# A minibinder for a Kribbella YciI family protein

The starting design is a 75-residue helical minibinder that lays its third helix across the strands and helices of a YciI family protein from Kribbella. Everything said here about structures and binding comes from computed predictions, not measurements.

Target: MRFLLMLQVSTAVLEKQTEEERTALYAGRREFQQLASEAGELISAQVLADPSTSTVVRGSSGGVPAVLAGESADEFLGGYYLVDVDSRQRAIELADLLPDARIDGHAVEIRPVMFSAAADF

Starting design: YLEELRAAVEDVLELAREEFPEEDADEFRYNILQMVEAAAEKAGSEEELERAQRRVRARAFFAYYFAKLVLELRQ

On the binder's helix 3, F62, F66 and V70 rest on the target's strands, while A58, F61, Y65 and L69 face its helices. The binder's R54, R59 and E72 form salt bridges with target E15, D50 and R30, respectively. Helix 2 adds N31, Q34 and M35, which meet target A49, T53 and D50. Each mutant is built on the working design, the best so far, and compared with it.

1. Q: What does A38V+E72R do? A: Computed binding holds level, and neither swap is kept. Position 38 only grazes target S52 either way. R72 gives up a hydrogen bond to target Y26 and puts a like charge beside R30, so the original salt bridge appears dispensable.

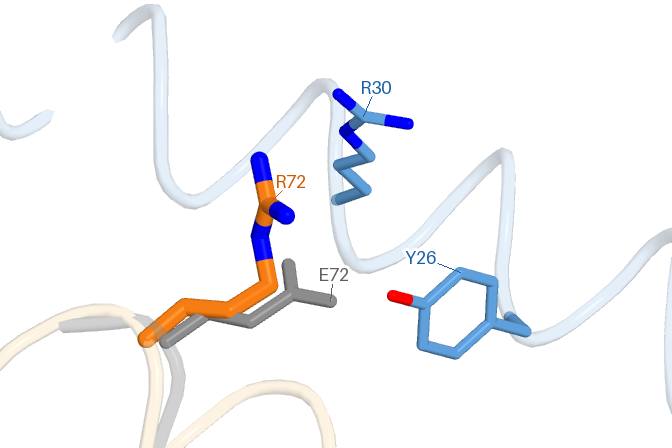
E72R near target Y26 and R30, with the old side chain gray, the new one orange and target residues blue. These views use one predicted model apiece and draw its polar contacts as dashes; some don't hold up in repeat predictions, and the text doesn't count them.

2. Q: How does R59E+L69F fare? A: It scores far below the working design. R59 paired with target D50, and L69 lay against target Y26, R29 and R30, but the mutant cannot be placed reliably. Glutamate may repel D50, or phenylalanine may be too bulky; the two effects cannot be separated.

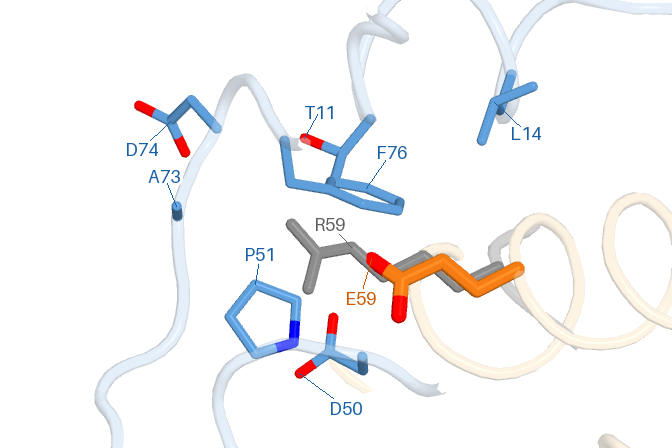
R59E with target T11, D50 and F76.

3. Q: What about R59M alone? A: It scores about the same and is not kept. Methionine stays against target D50 and F76 but loses arginine's hydrogen bonds and salt bridge. The binder's R55 now pairs with D50, which may compensate.

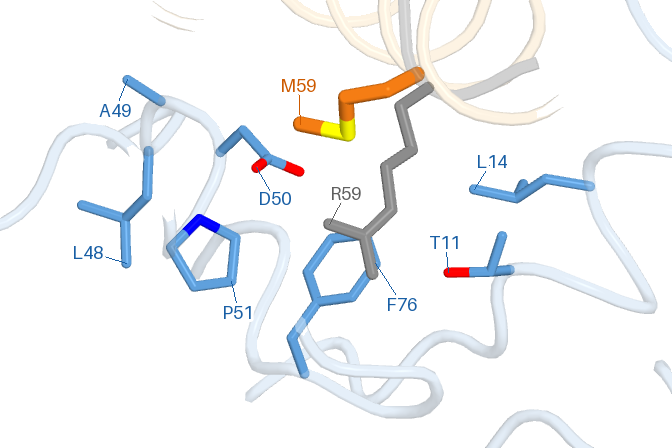
R59M with target T11, D50 and F76.

4. Q: Where does R55G+R59K land? A: Computed binding goes up, and this becomes the working design. K59 keeps the salt bridge to target D50 and the packing against T11 and F76, without arginine's hydrogen bonds. G55 largely lets go of target T11. These contacts do not explain the gain, and neither swap can take the credit alone.

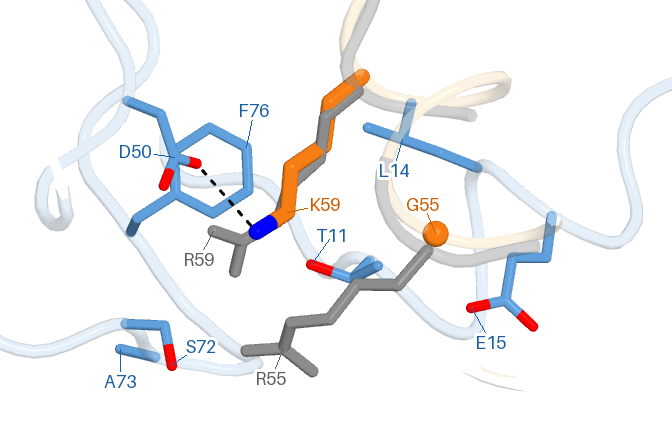
R55G+R59K with target T11, E15, D50 and F76.

5. Q: Does F61L make a difference? A: Computed binding hardly moves, so F61 stays. Leucine leans on target R22 as phenylalanine did, suggesting that this contact needs no aromatic ring.

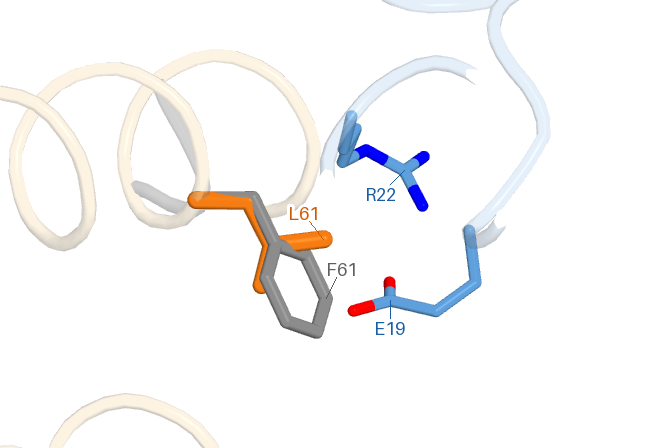
F61L beside target E19 and R22.

6. Q: What happens with Y65A+L69R? A: Computed binding goes down sharply. Alanine loses tyrosine's hydrogen bond to target E19 and nearly all its packing along the helix from E19 to Y26. R69 hydrogen-bonds to target Y26 but brings positive charge close to R30. The binder's F61 and E72 also lose interactions. Lost packing and repulsion could both contribute.

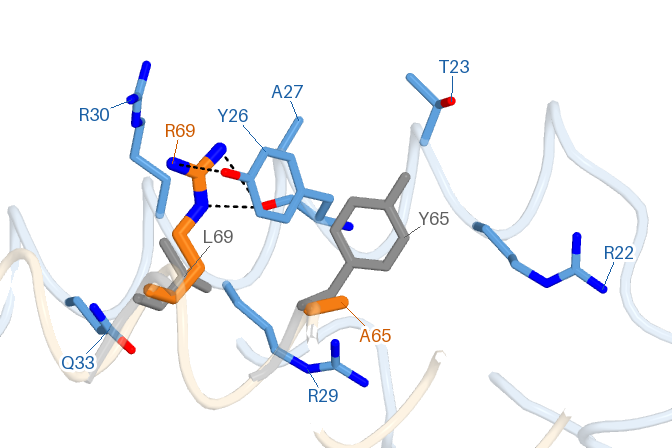
Y65A+L69R with target R22, Y26, R29 and R30.

7. Q: How does A58I compare? A: It scores below the working design. Isoleucine still meets target L14 and E15, but the binder's R54 loses its salt bridge to E15, and F61 leaves target R22. Despite new contacts elsewhere, the branched side chain may be nudging the helix out of place.

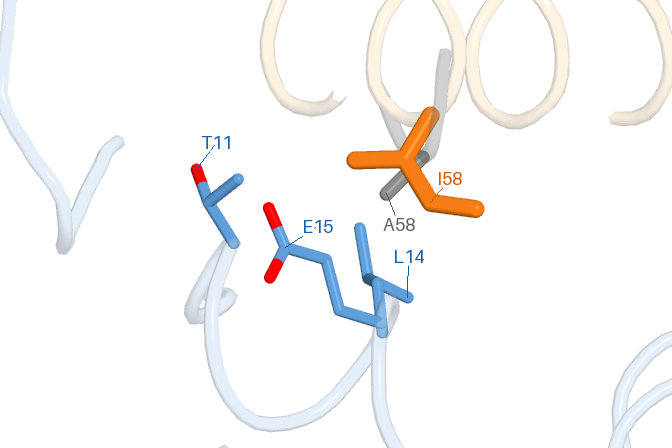
A58I with target T11, L14 and E15.

8. Q: What comes of Y65F? A: Computed binding is essentially unchanged, and Y65 stays. Without the hydroxyl, the ring loses its hydrogen bond to target E19 and touches only Y26. That remaining contact may be the part that matters.

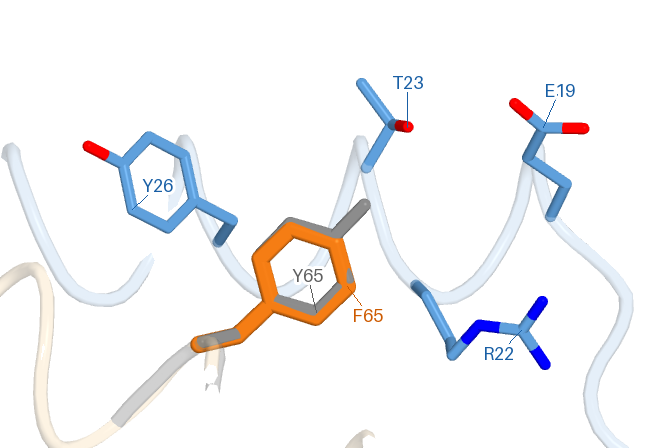
Y65F with target E19, R22, T23 and Y26.

9. Q: And V70D+L73M? A: Computed binding goes down. Valine covered target A45 and V47, whereas aspartate only brushes A45. M73 keeps target Q33 but trades L42 for the target's Q34. Placing a charge on a nonpolar strand patch is a likely cost, though the methionine may share the blame.

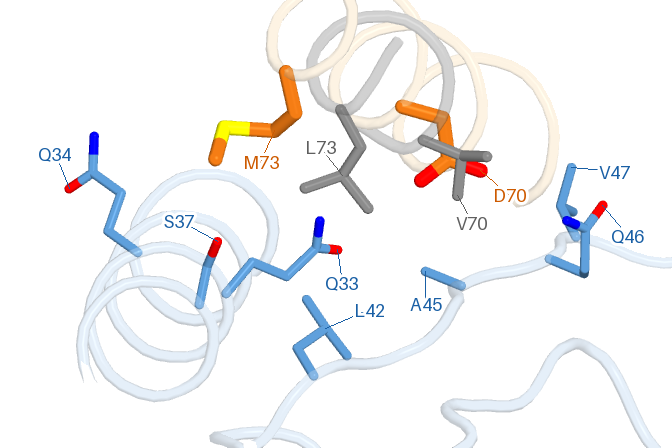
V70D+L73M with target Q33, L42, A45 and V47.

10. Q: What is the effect of L69I+V70S? A: The mutant scores below the working design. I69 preserves leucine's contacts and adds packing against target Q33, while the small, polar S70 scarcely reaches target A45 and V47. This again points to nonpolar contact at position 70, without isolating it.

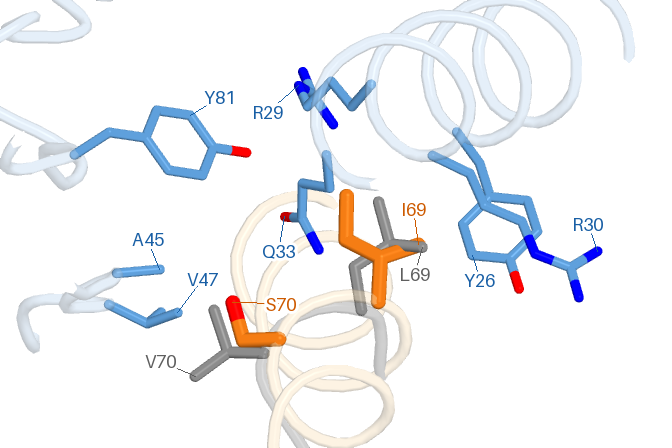
L69I+V70S with target Y26, Q33, A45 and V47.

11. Q: How does F61D+Y65M turn out? A: It roughly ties the working design and is not carried forward. D61 leaves target R22 and finds no stable partner, while M65 retains only target Y26. Position 61 looks forgiving, and methionine seems long enough to stand in for the ring at 65.

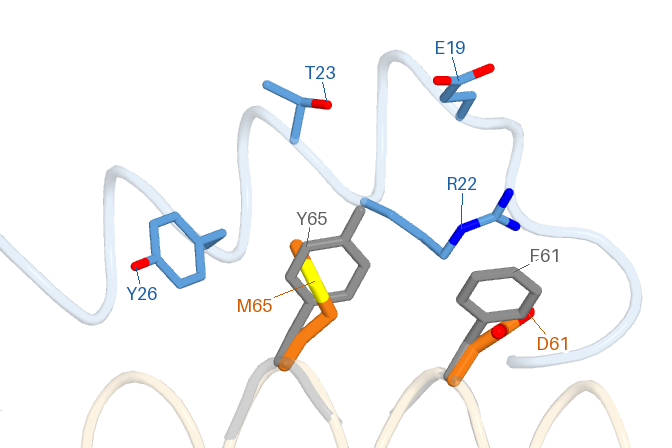
F61D+Y65M with target E19, R22 and Y26.

12. Q: Does A38Q change anything? A: Computed binding stays level, and A38 remains. Glutamine reaches from helix 2 to rest against target S52, which alanine only skimmed, but the added contact brings no clear benefit.

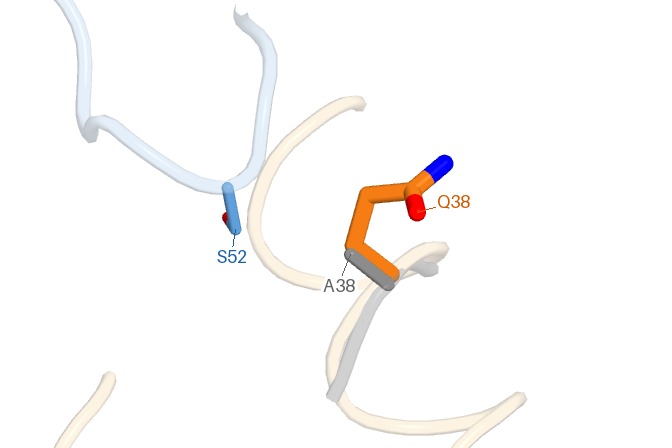
A38Q beside target S52.

13. Q: What does M35A+A58Y do? A: It sends computed binding down. A35 gives up most of methionine's contact with target D50. Y58 keeps target L14 and E15 and extends to R22, which the binder's F61 and Y65 both lose; Y65 also drops its hydrogen bond to target E19. Crowding at 58, a gap at 35, or both could be responsible.

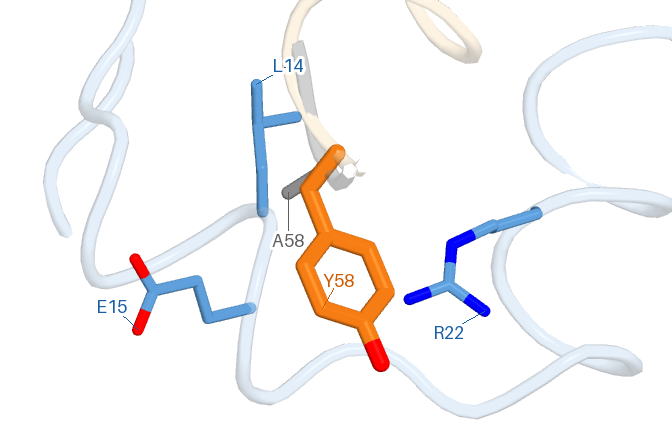
A58Y with target L14, E15 and R22.

14. Q: How does R54I fare? A: It scores on a par with the working design, which keeps R54. Isoleucine touches target E15 but cannot form arginine's salt bridge, so that charge pair seems to add little.

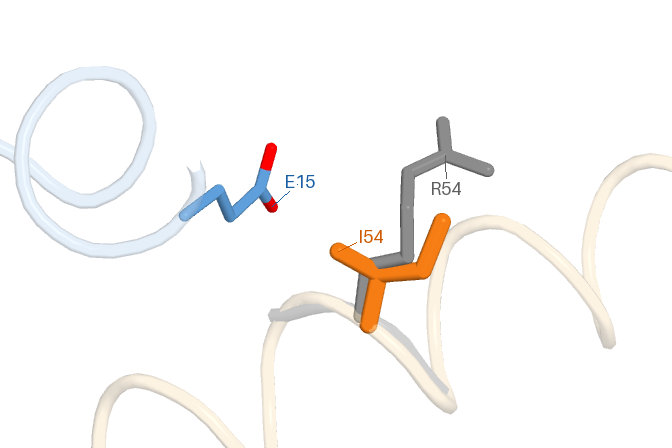
R54I beside target E15.

15. Q: What about F61Y? A: There is no real shift in computed binding, and the swap is dropped. Tyrosine lies against target R22 like phenylalanine, and its hydroxyl picks up no hydrogen bond to the target.

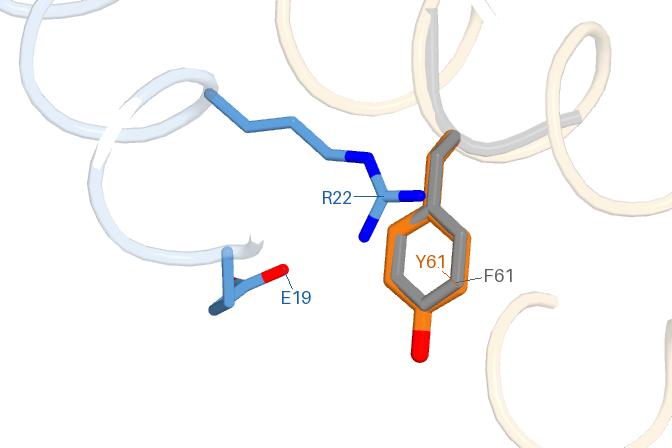
F61Y beside target E19 and R22.

16. Q: Where does Q34H+R54H land? A: It scores about even, and neither swap is adopted. H34 takes over glutamine's contact with target T53. H54 stays against target E15 without the salt bridge, another sign that the bridge is optional.

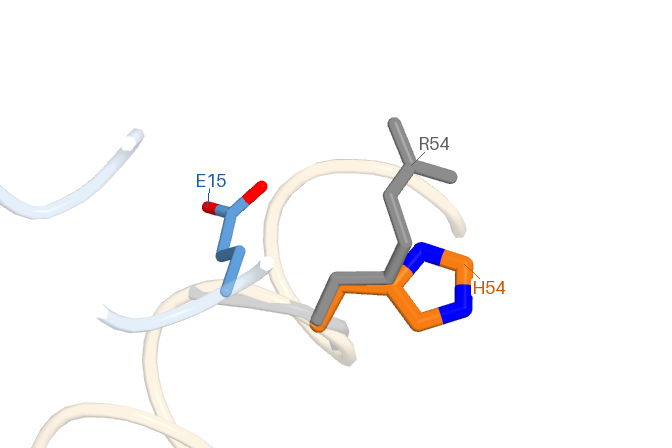
R54H beside target E15.

17. Q: What happens with L69N? A: It scores above the working design and replaces it. Asparagine gives up leucine's packing against target R30 but keeps Y26, R29 and the backbone hydrogen bond to Q33. It adds hydrogen bonds to target R29 and the backbone of Y26, while the binder's F66 and E72 gain packing against those two residues, respectively. A short, neutral amide seems to suit this polar, positively charged site.

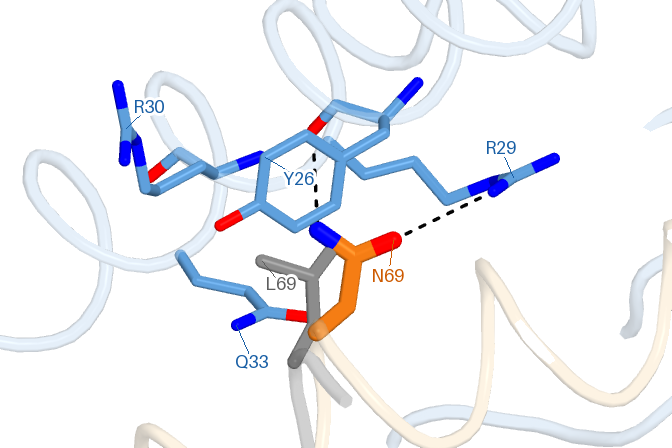
L69N with target Y26, R29, R30 and Q33.

18. Q: How does A58I compare with N69 in place? A: Computed binding goes down again. Isoleucine adds target T11 to L14 and E15, but the binder's R54 comes off target E15 and Y65 off target T23. Since R54 tolerates replacement, a shift of the helix seems a likelier cause than a lost charge pair.

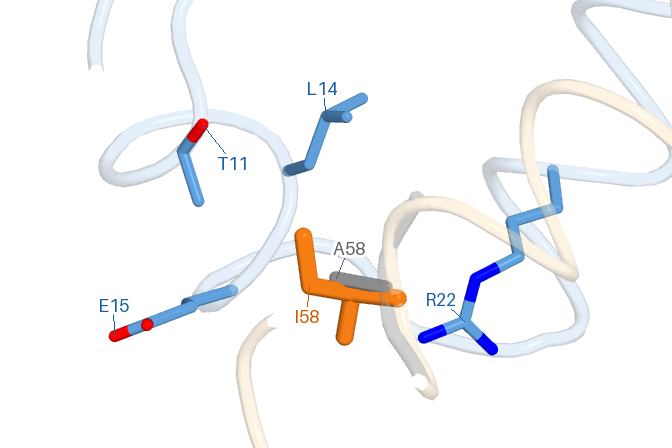
A58I with target T11, L14, E15 and R22.

19. Q: What comes of F62L+V70I? A: This pair scores below the working design. L62 keeps target V9 and L14 and trades G78 for F76, with the binder's F66 picking up G78. I70 meets target A45 and V47 as valine did. The contacts offer no clear explanation, though side-chain shape may matter at either position.

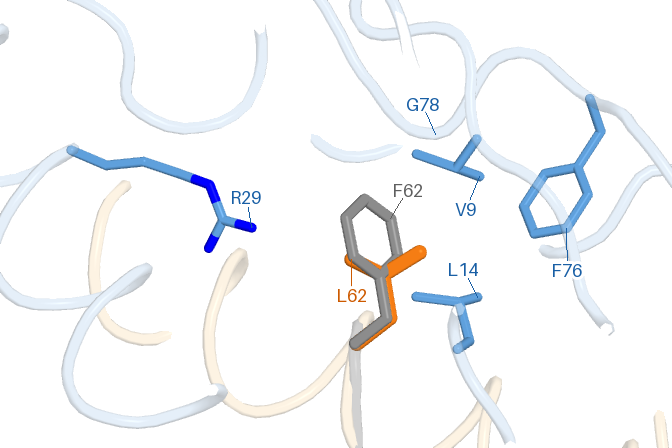
F62L with target V9, L14, F76 and G78.

The best design overall carries R55G+R59K+L69N. Its computed binding is far above that of the start, and its interface is predicted with confidence.

Final design: YLEELRAAVEDVLELAREEFPEEDADEFRYNILQMVEAAAEKAGSEEELERAQRGVRAKAFFAYYFAKNVLELRQ

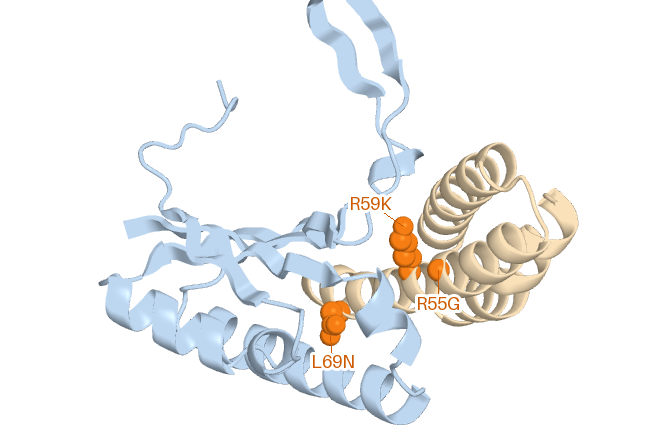
The final complex, with the target pale blue, the binder pale orange and the changes R55G+R59K+L69N as orange spheres.

The predictions favor a binder helix that sets nonpolar F62, F66 and V70 on the target's strands, although F66 is never swapped and the other two change only alongside a second swap. Facing the target's helices, they favor a small alanine at 58, a side chain at 65 large enough to lie against target Y26, and a neutral, hydrogen-bonding asparagine at 69. Near target D50, they favor lysine at 59 together with glycine at 55. Binder positions 34, 38, 54, 61 and 72 tolerate the swaps tried.

The clearest thing to avoid is bulk at 58. Paired swaps also caution against a negative charge at 59, a polar residue at 70, arginine or phenylalanine at 69, and trimming 35 or 65 to alanine.